# Mutating a minibinder against a Brochothrix acetyltransferase

The target is a putative Gcn5-related N-acetyltransferase from Brochothrix.

Target sequence: MSEWQVKKLEEMTARELFAILYTRSEVFVVEQECVFQEPTIEDLTCLHVFKVDEKQDLVAYARIIDNEEYITFGRVITASKYRGTGEGQKLLTTVMAEINKRYPNRPVKIQAQAYLEKFYGSFGFKSVSDYYLEDDIKHIDMAK

Starting binder sequence: MRKVFTFYSDPRRGRRASPEERARFRESLEEAKRALDSEDADFDLKVDADRESGSLWITLYLR

A model of the two together, with the target as the first chain:
């Protein structure tokens, strides 16, 4: 089991980038049957936060985006075999630590899938919108 | 160098993939993963973007 990595696209190995895109495609395109665009232009400039296992398969992933007005993160996934193991909690702990380190005193806003509302709440996020559908999946905006 | 798989997006073209399209995508993706899991795999990635359209290609090559 490797350590958590925080890398821009140009800092990743090809194997790391494939593990990320493979898992994002499995989760968002195959499992969720969503009309998604994977990859996206934001992948060229974001900070990729991830961990791989001893077989170089992805454990968990998120990306941090600075859009000038606020910091956001998204594409939050835990690979299916690591769900329920605490890796999602460790991922978010790492994401918030990196945001606090790199972007102190910046507002943080996310578009959360509604079923994760309590999870993000445990990190201090508060709901700031009504529920809405995006690609037939219920979402809520949250801020910290 | 052999092209193995391309991750492609076009933000102008949002739609659900048909069950057939998803099956073909999954099969191609799994083939690419099996190739990378090869003990001797040496590979590279090439990123191409069209800023006007927002399209992005990330192509996996095996050597």
């Amino acid at each position: 089991m490797s350590e958590w990595q925080v890398k821009k696209l140009e800092e990743m190995t090809a194997r790391e980038l494939f593990a990320i895109l493979y898992t994002r495609s499995e989760v968002f395109v195959v499992e969720q049957e969503c009309v998604f665009q994977e990859p996206t232009i934001e992948d060229l400039t974001c900070l990729h936060v991830f961990k791989v296992d001893e077989k170089q398969d992805l454990v968990a992933y998120a990306r941090i985006i600075d859009n000038e007005e606020y910091i956001t993160f998204g594409r939050v996934i835990t690979a299916s075999k690591y769900r329920g193991t605490g890796e999602g909690q460790k991922l978010l702990t790492t994401v918030m630590a990196e945001i606090n380190k790199r972007y102190p005193n910046r507002p943080v806003k996310i578009q959360a899938q509604a079923y994760l509302e309590k999870f993000y709440g445990s990190f201090g996020f508060k709901s700031v919108s009504d529920y809405y559908l995006e690609d037939d999946i219920k979402h809520i905006d949250m801020a910290k | 160098m052999r092209k193995v798989f391309t991750f492609y997006s076009d933000p102008r073209r949002g739609r659900r993939a048909s069950p057939e399209e998803r099956a073909r995508f999954r099969e191609s993706l799994e083939e690419a993963k099996r190739a990378l899991d090869s003990e001797d795999a040496d590979f590279d990635l090439k990123v191409d973007a069209d800023r006007e359209s927002g399209s992005l290609w990330i192509t996996l090559y095996l050597r």

All structures and binding outcomes here are computed predictions, not measurements.

## Arg13→Leu and Ala35→Ile

Q: Is the Arg13→Leu, Ala35→Ile variant predicted to be better than, worse than or tied with the starting binder?

A: Better. In a binder loop, Arg13 has no steady partner, whereas Leu13 rests against target Phe36, a natural pairing of nonpolar side chains. Helix position 35 makes no lasting target contact before or after. The leucine offers the visible explanation, but neither mutation is tested alone. Both are carried forward.

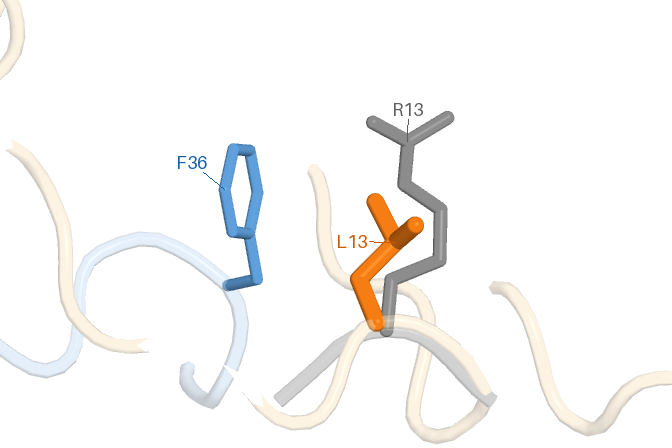
Arg13→Leu beside target Phe36, with the old side chain gray, the new one orange and the target's residues blue. Dashes in these pictures mark polar contacts in a single prediction; the text counts only contacts that most of the models share.

## Phe25→Tyr and Glu30→Arg

Q: How would you describe the predicted impact of Phe25→Tyr and Glu30→Arg on binding?

A: Negligible, most likely. On the binder helix, Tyr25 keeps the packing against target Ser25 and Val29 and adds a hydrogen bond to that serine. Arg30 replaces a like-charge pairing with target Glu26 by a salt bridge, but gives up a hydrogen bond and packing with target Tyr22. Gains and losses may cancel, and neither mutation is kept.

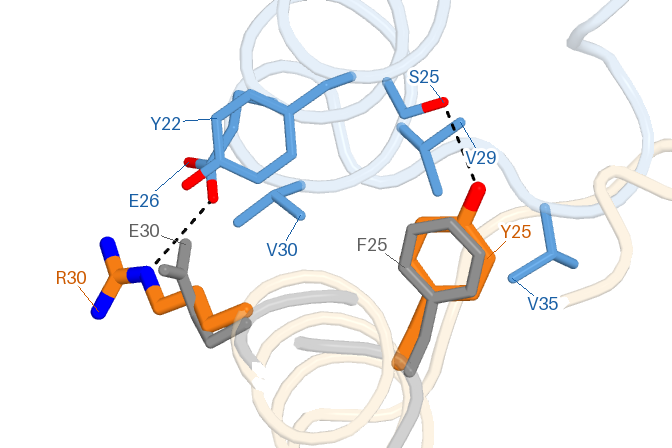
Phe25→Tyr and Glu30→Arg with target Tyr22, Ser25, Glu26 and Val29.

## Ser9→Leu and Lys33→Arg

Q: Is predicted binding preserved, improved or reduced following Ser9→Leu and Lys33→Arg?

A: Greatly reduced, so both are dropped. Ser9, on the binder's first strand, fits against target Gln37, Glu38 and Pro39 and hydrogen-bonds to the proline's backbone. Leu9 has only a backbone hydrogen bond with target Glu38. Arg33 reproduces the lysine's contacts, which suggests that the trouble is the bulkier side chain at position 9.

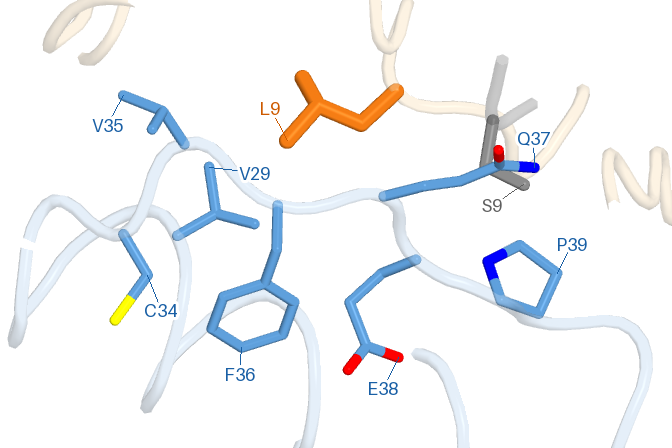
Ser9→Leu with target Gln37, Glu38 and Pro39.

## Lys33→Leu and Leu60→Arg

Q: What binding outcome do you expect from Lys33→Leu and Leu60→Arg, relative to the best design so far?

A: Likely severely impaired, and neither is kept. The variant cannot be placed reliably on the target, so its contacts are unknown. Beforehand, binder Lys33 forms a salt bridge with target Asp57, and Leu60, on the third strand, lies against target Phe18. Removing that bridge and putting a charge into nonpolar packing could both be costly.

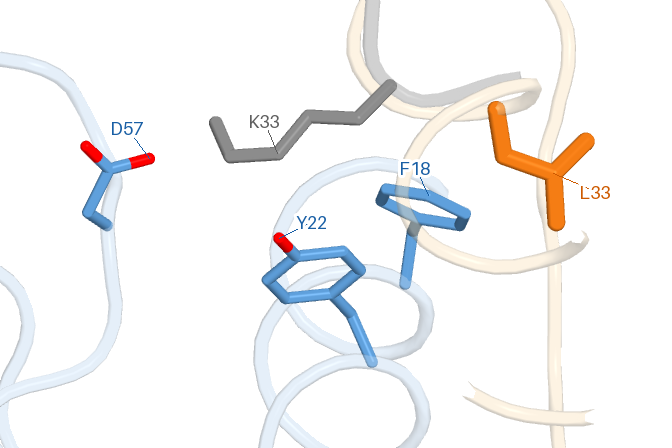
Lys33→Leu, overlaid on the earlier design's pose, with target Phe18, Tyr22 and Asp57.

## Tyr8→Phe, Phe25→Tyr, Leu36→Val and Ser38→Ala

Q: Are Tyr8→Phe, Phe25→Tyr, Leu36→Val and Ser38→Ala together positive, negative or null for predicted affinity?

A: Positive, most likely. Binder Tyr25 keeps its ring against target Ser25 and Val29, reaches Val30, and gains a hydrogen bond to the serine. Val36 retains the leucine's contacts with target Arg15 and Phe18. Binder position 8 still only grazes the target, and 38 has no steady partner. Elsewhere, binder Leu29 gains packing with target Ser25, and binder Leu45 with target Phe18.

The tyrosine looks useful, but it also appears in the earlier tie and cannot take the credit alone. All four mutations are carried forward.

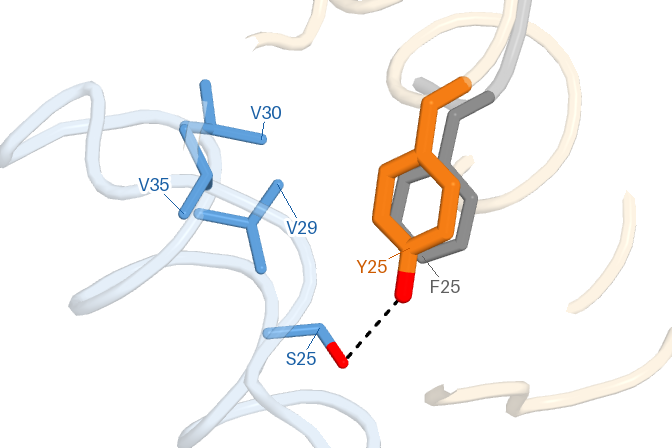
Phe25→Tyr with target Ser25, Val29 and Val30.

## Val36→Phe and Ile58→Glu

Q: Which tag fits the prediction for Val36→Phe with Ile58→Glu: better, worse or tie?

A: Worse, by a wide margin. Glu58 puts a carboxylate where isoleucine meets nonpolar target Leu21 and Pro39, and close to target Asp43, probably a poor setting for a negative charge. The binder's new Phe36 leans on target Arg15 but loses the backbone hydrogen bond to it, and binder Glu30 lets go of target Tyr22. Both mutations are discarded.

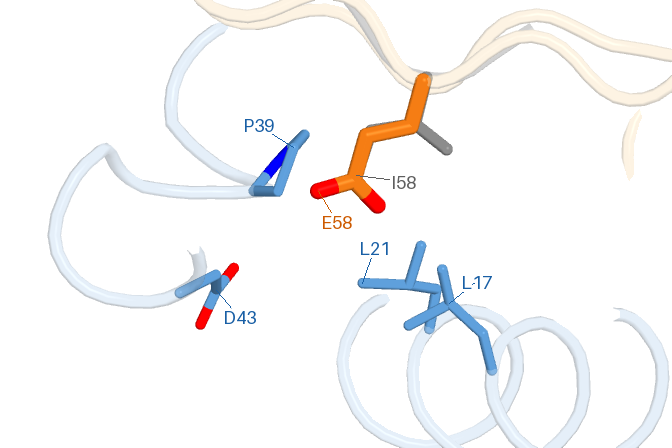
Ile58→Glu with target Leu17, Leu21, Pro39 and Asp43.

## Arg22→Tyr, Ala32→Tyr, Val36→Gln and Leu45→Lys

Q: What impact on modelled binding do Arg22→Tyr, Ala32→Tyr, Val36→Gln and Leu45→Lys have?

A: Strongly negative, most likely, and no dependable binding pose emerges. Tyrosine cannot form the salt bridge that binder Arg22 makes with target Glu33. The other three positions all touch target Phe18 beforehand, so added bulk or polarity may disrupt that cluster. The causes cannot be separated, and none of the mutations is kept.

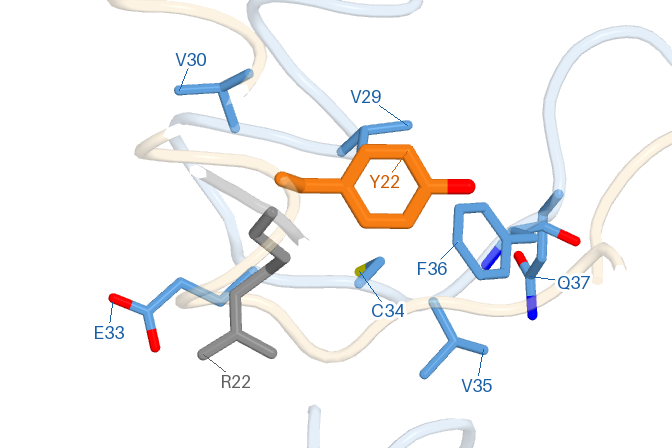
Arg22→Tyr, overlaid on the earlier design's pose, with target Val30 and Glu33.

## Ala41→Lys and Ala49→Leu

Q: Do Ala41→Lys and Ala49→Leu preserve, improve or reduce predicted binding?

A: They reduce it. Both alanines hardly reach the target. Lys41, in a loop, gains a backbone hydrogen bond to target Arg15, and Leu49, on the second strand, meets target Ile41. Binder Leu45 loses its packing with target Phe18, but the contacts do not clearly explain the decline. Neither mutation stays.

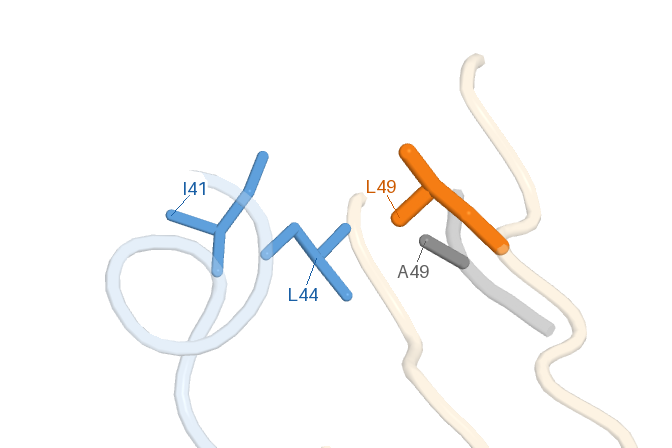
Ala49→Leu with target Ile41 and Leu44.

## Phe7→Val and Phe8→Asn

Q: How is the Phe7→Val, Phe8→Asn variant expected to bind, compared with the best design so far?

A: Likely far less well. The ring of binder Phe7 spans target Phe18, Leu21, Tyr22 and Pro39, while the shorter valine reaches only the proline. Position 8 merely brushes the target either way, so lost aromatic packing at 7 is the likelier cause. Both are rejected.

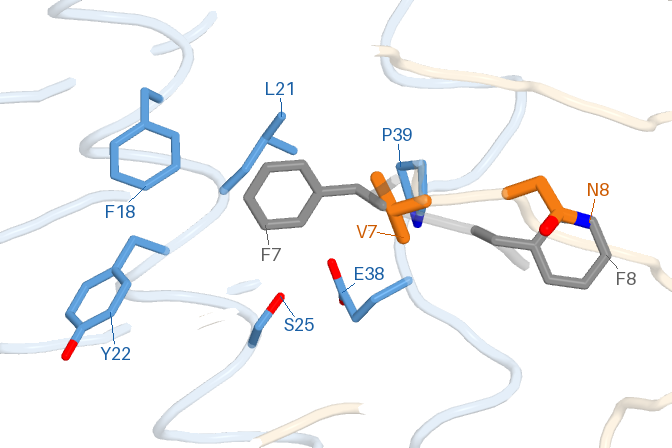
Phe7→Val and Phe8→Asn with target Phe18, Leu21, Tyr22, Glu38 and Pro39.

## Tyr25→Met and Val36→Leu

Q: Would you rate Tyr25→Met with Val36→Leu as positive, negative or null for computed affinity?

A: Strongly negative, most likely. Met25 still touches target Val29 and Val30 but loses both packing and the hydrogen bond with target Ser25. Leu36 makes the same contacts as valine, while binder Leu45 slips off target Phe18. This is consistent with a need for the tyrosine, though the larger residue at 36 may contribute. Neither is kept.

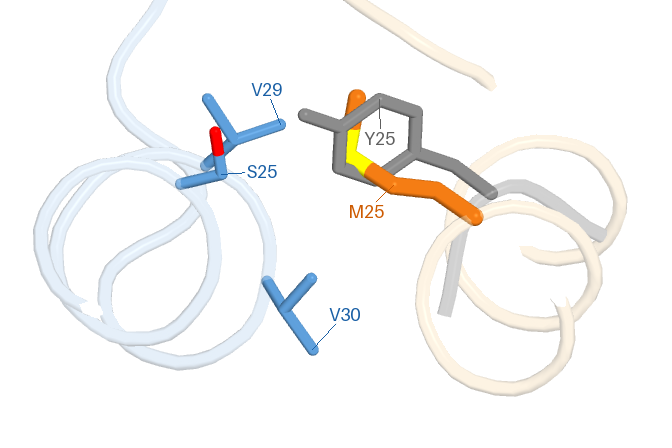
Tyr25→Met with target Ser25, Val29 and Val30.

## Leu13→Ala and Leu60→Gln

Q: Is the prediction for Leu13→Ala with Leu60→Gln better, worse or a tie?

A: Much worse, so both are dropped. Leu13 only skims target Phe36 in this comparison, and alanine does likewise. Gln60 stays against target Phe18 but presents a polar amide in place of hydrocarbon. That mismatch may outweigh a new salt bridge between binder Asp37 and target Arg15, and would fit the earlier loss involving Arg60.

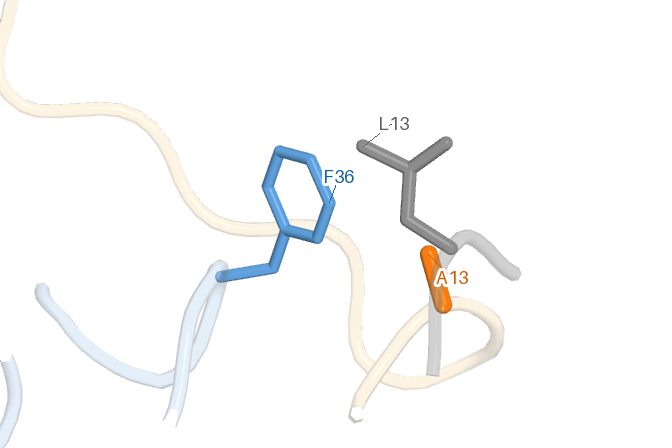
Leu13→Ala with target Phe36.

## Phe7→Val, Leu29→Trp, Asp44→Tyr and Leu60→Tyr

Q: How would you describe the effect of Phe7→Val, Leu29→Trp, Asp44→Tyr and Leu60→Tyr on predicted binding?

A: Negative, most likely. Val7 again loses target Phe18, Leu21 and Tyr22, although Trp29 now covers them from the binder helix. Tyr60 adds hydrogen bonds to the target backbone at Ala14 and Phe18, Tyr44 finds no stable partner, and binder Phe43 loses target Ala14 and Arg15. The new rings may partly compensate for the missing Phe7, but the variant is set aside.

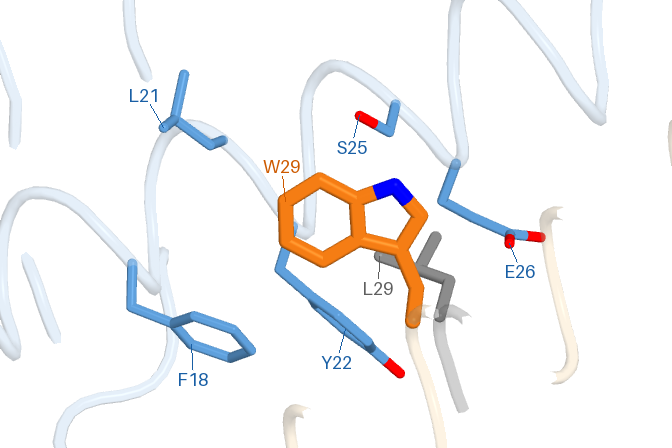
Leu29→Trp with target Phe18, Leu21, Tyr22 and Ser25.

## Gly14→Ala and Val47→Ile

Q: Is modelled binding preserved, improved or reduced after Gly14→Ala and Val47→Ile?

A: Improved. Each mutation adds one carbon to a residue that scarcely meets the target. In the binder loop, Ala14 now sits against target Gln37, and on the second strand Ile47 reaches nonpolar target Leu9. Target Arg15 also gains packing with binder Val36 and a salt bridge with binder Asp37, though it nears the positive binder Lys33. Filling small gaps plausibly helps, and both mutations are carried forward.

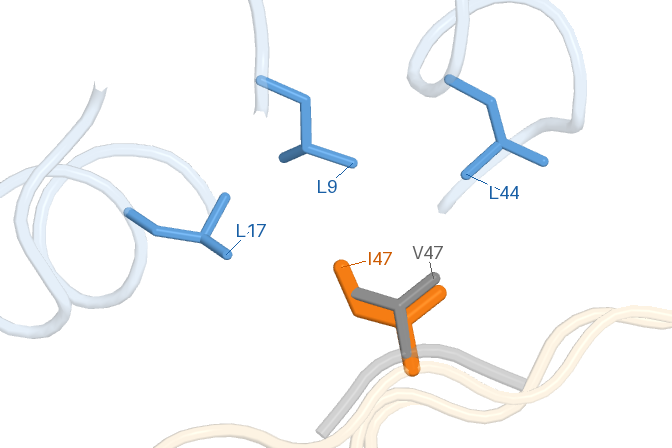
Val47→Ile with target Leu9, Leu17 and Leu44.

## Asp10→Pro, Leu13→Arg, Lys33→Glu and Arg51→Pro

Q: What is the expected binding outcome of Asp10→Pro, Leu13→Arg, Lys33→Glu and Arg51→Pro against the best design so far?

A: Likely badly impaired. Pro10, which has no backbone NH, loses the backbone hydrogen bond with target Phe36, and Arg13 loses the packing on that ring. Binder Arg15 also separates from target Val35. Glu33 gains a hydrogen bond to target Tyr22 but turns the salt bridge with target Asp57 into a like-charge pair. Position 51 has little contact to lose. Both loop disruption and repulsion may matter, and nothing is kept.

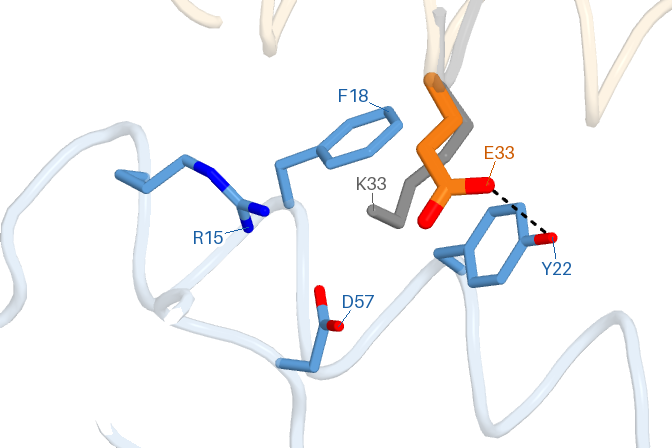
Lys33→Glu with target Arg15, Phe18, Tyr22 and Asp57.

## Ala14→Gly and Arg15→Glu

Q: Are the binder mutations Ala14→Gly and Arg15→Glu positive, negative or null for predicted affinity?

A: Negative, most likely. Gly14 gives up the packing with target Gln37. Glu15 touches that glutamine instead, but loses the arginine's backbone hydrogen bond and packing with target Val35 and lies near target Asp135. Weaker loop pairing and charge repulsion are plausible causes. Neither mutation stays.

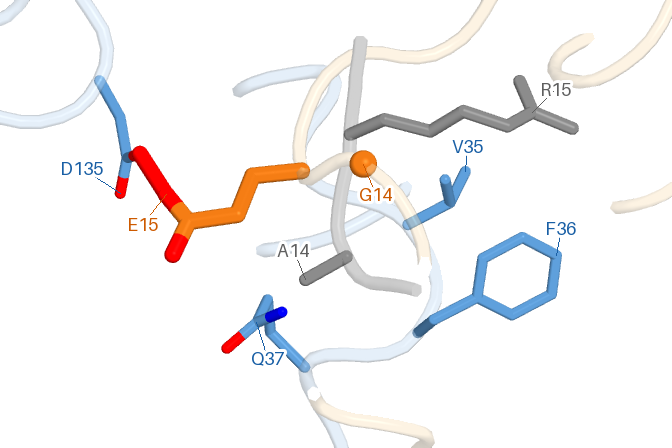
Ala14→Gly and Arg15→Glu with target Val35, Phe36, Gln37 and Asp135.

## Phe43→Tyr and Leu56→Arg

Q: Would you tag the Phe43→Tyr, Leu56→Arg variant as better, worse or tied in the prediction?

A: Far worse. Tyr43 keeps target Ala14 and Arg15 but loses Phe18. On the third strand, Arg56 exchanges target Leu44 for Ile41, bringing a charge to a largely nonpolar patch, and binder Phe7 parts from target Pro39. Added polarity probably erodes the hydrophobic packing. Both are discarded.

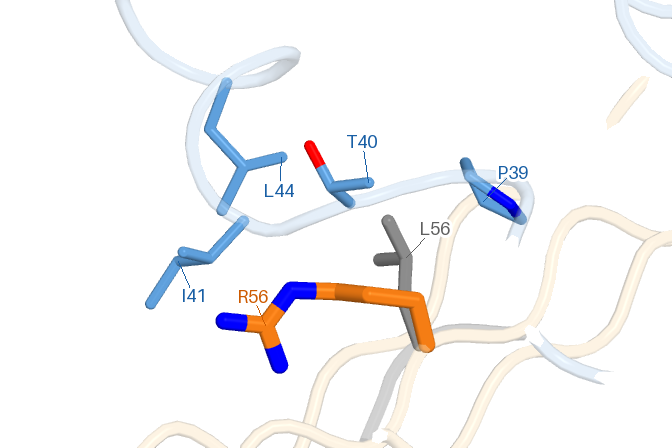
Leu56→Arg with target Pro39, Thr40, Ile41 and Leu44.

## Val36→Glu and Ile47→Leu

Q: What impact are Val36→Glu and Ile47→Leu expected to have on binding?

A: Strongly negative, most likely. Glu36 gains a salt bridge and a backbone hydrogen bond with target Arg15, but sets a charged side chain against target Phe18. Leu47 still meets target Leu9. Farther away, binder Ser9 loses packing with target Glu38 and Pro39, and binder Asp10 loses its backbone bond with target Phe36, although other contacts form nearby. The salt bridge may come at the expense of the overall fit, and neither mutation is kept.

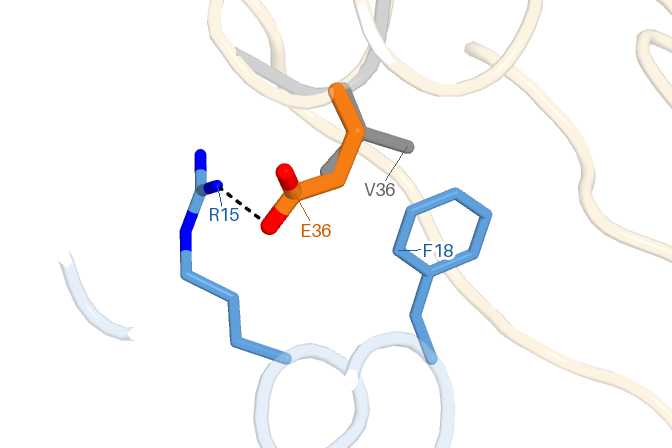
Val36→Glu with target Arg15 and Phe18.

## The resulting design and what this target wants

The best design overall is the variant that adds Gly14→Ala and Val47→Ile to the earlier Tyr8→Phe, Arg13→Leu, Phe25→Tyr, Ala35→Ile, Leu36→Val and Ser38→Ala. It is predicted to bind far better than the starting binder, with a confidently modelled interface.

Final binder sequence: MRKVFTFFSDPRLARRASPEERARYRESLEEAKRIVDAEDADFDLKIDADRESGSLWITLYLR

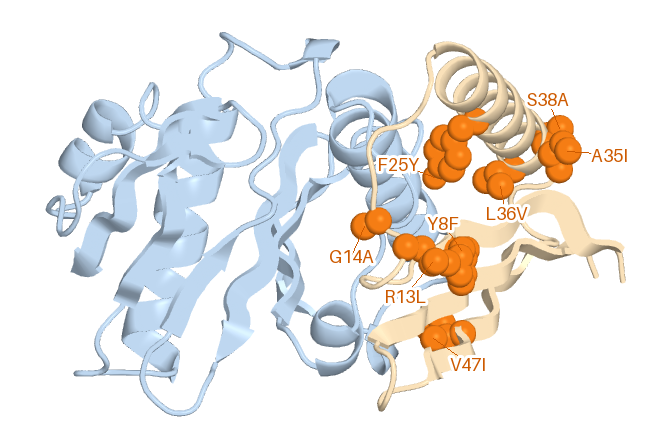
The final complex, with the target pale blue, the binder pale orange and side chains that differ from the start as orange spheres.

Because mutations always come in groups here, preferences at single positions are inferences. The predictions favor a nonpolar surface over target Phe18, Leu21, Pro39 and their neighbours. The binder builds it from phenylalanines at 7 and 43, compact Ala32 and Val36, and aliphatic Leu29, Leu45, Ile47, Leu56, Ile58 and Leu60. Binder Tyr25 offers target Ser25 both a ring and a hydroxyl.

Along the target loop from Glu33 to Pro39, the predictions favor a small polar binder residue at 9, backbone hydrogen bonds from positions 10, 15 and 17, and modest nonpolar side chains at 13 and 14. Binder Arg22, Lys33 and Asp37 supply opposite charges to target Glu33, Asp57 and Arg15, respectively.

The predictions argue against shrinking binder Phe7, enlarging Ser9, disturbing the loop's backbone pairing, placing acidic residues near the target's aspartates, and putting polar or charged side chains at 36, 45, 56, 58 or 60. They favor small additions that preserve the existing fit, since a new hydrogen bond or salt bridge does not reliably make up for lost packing.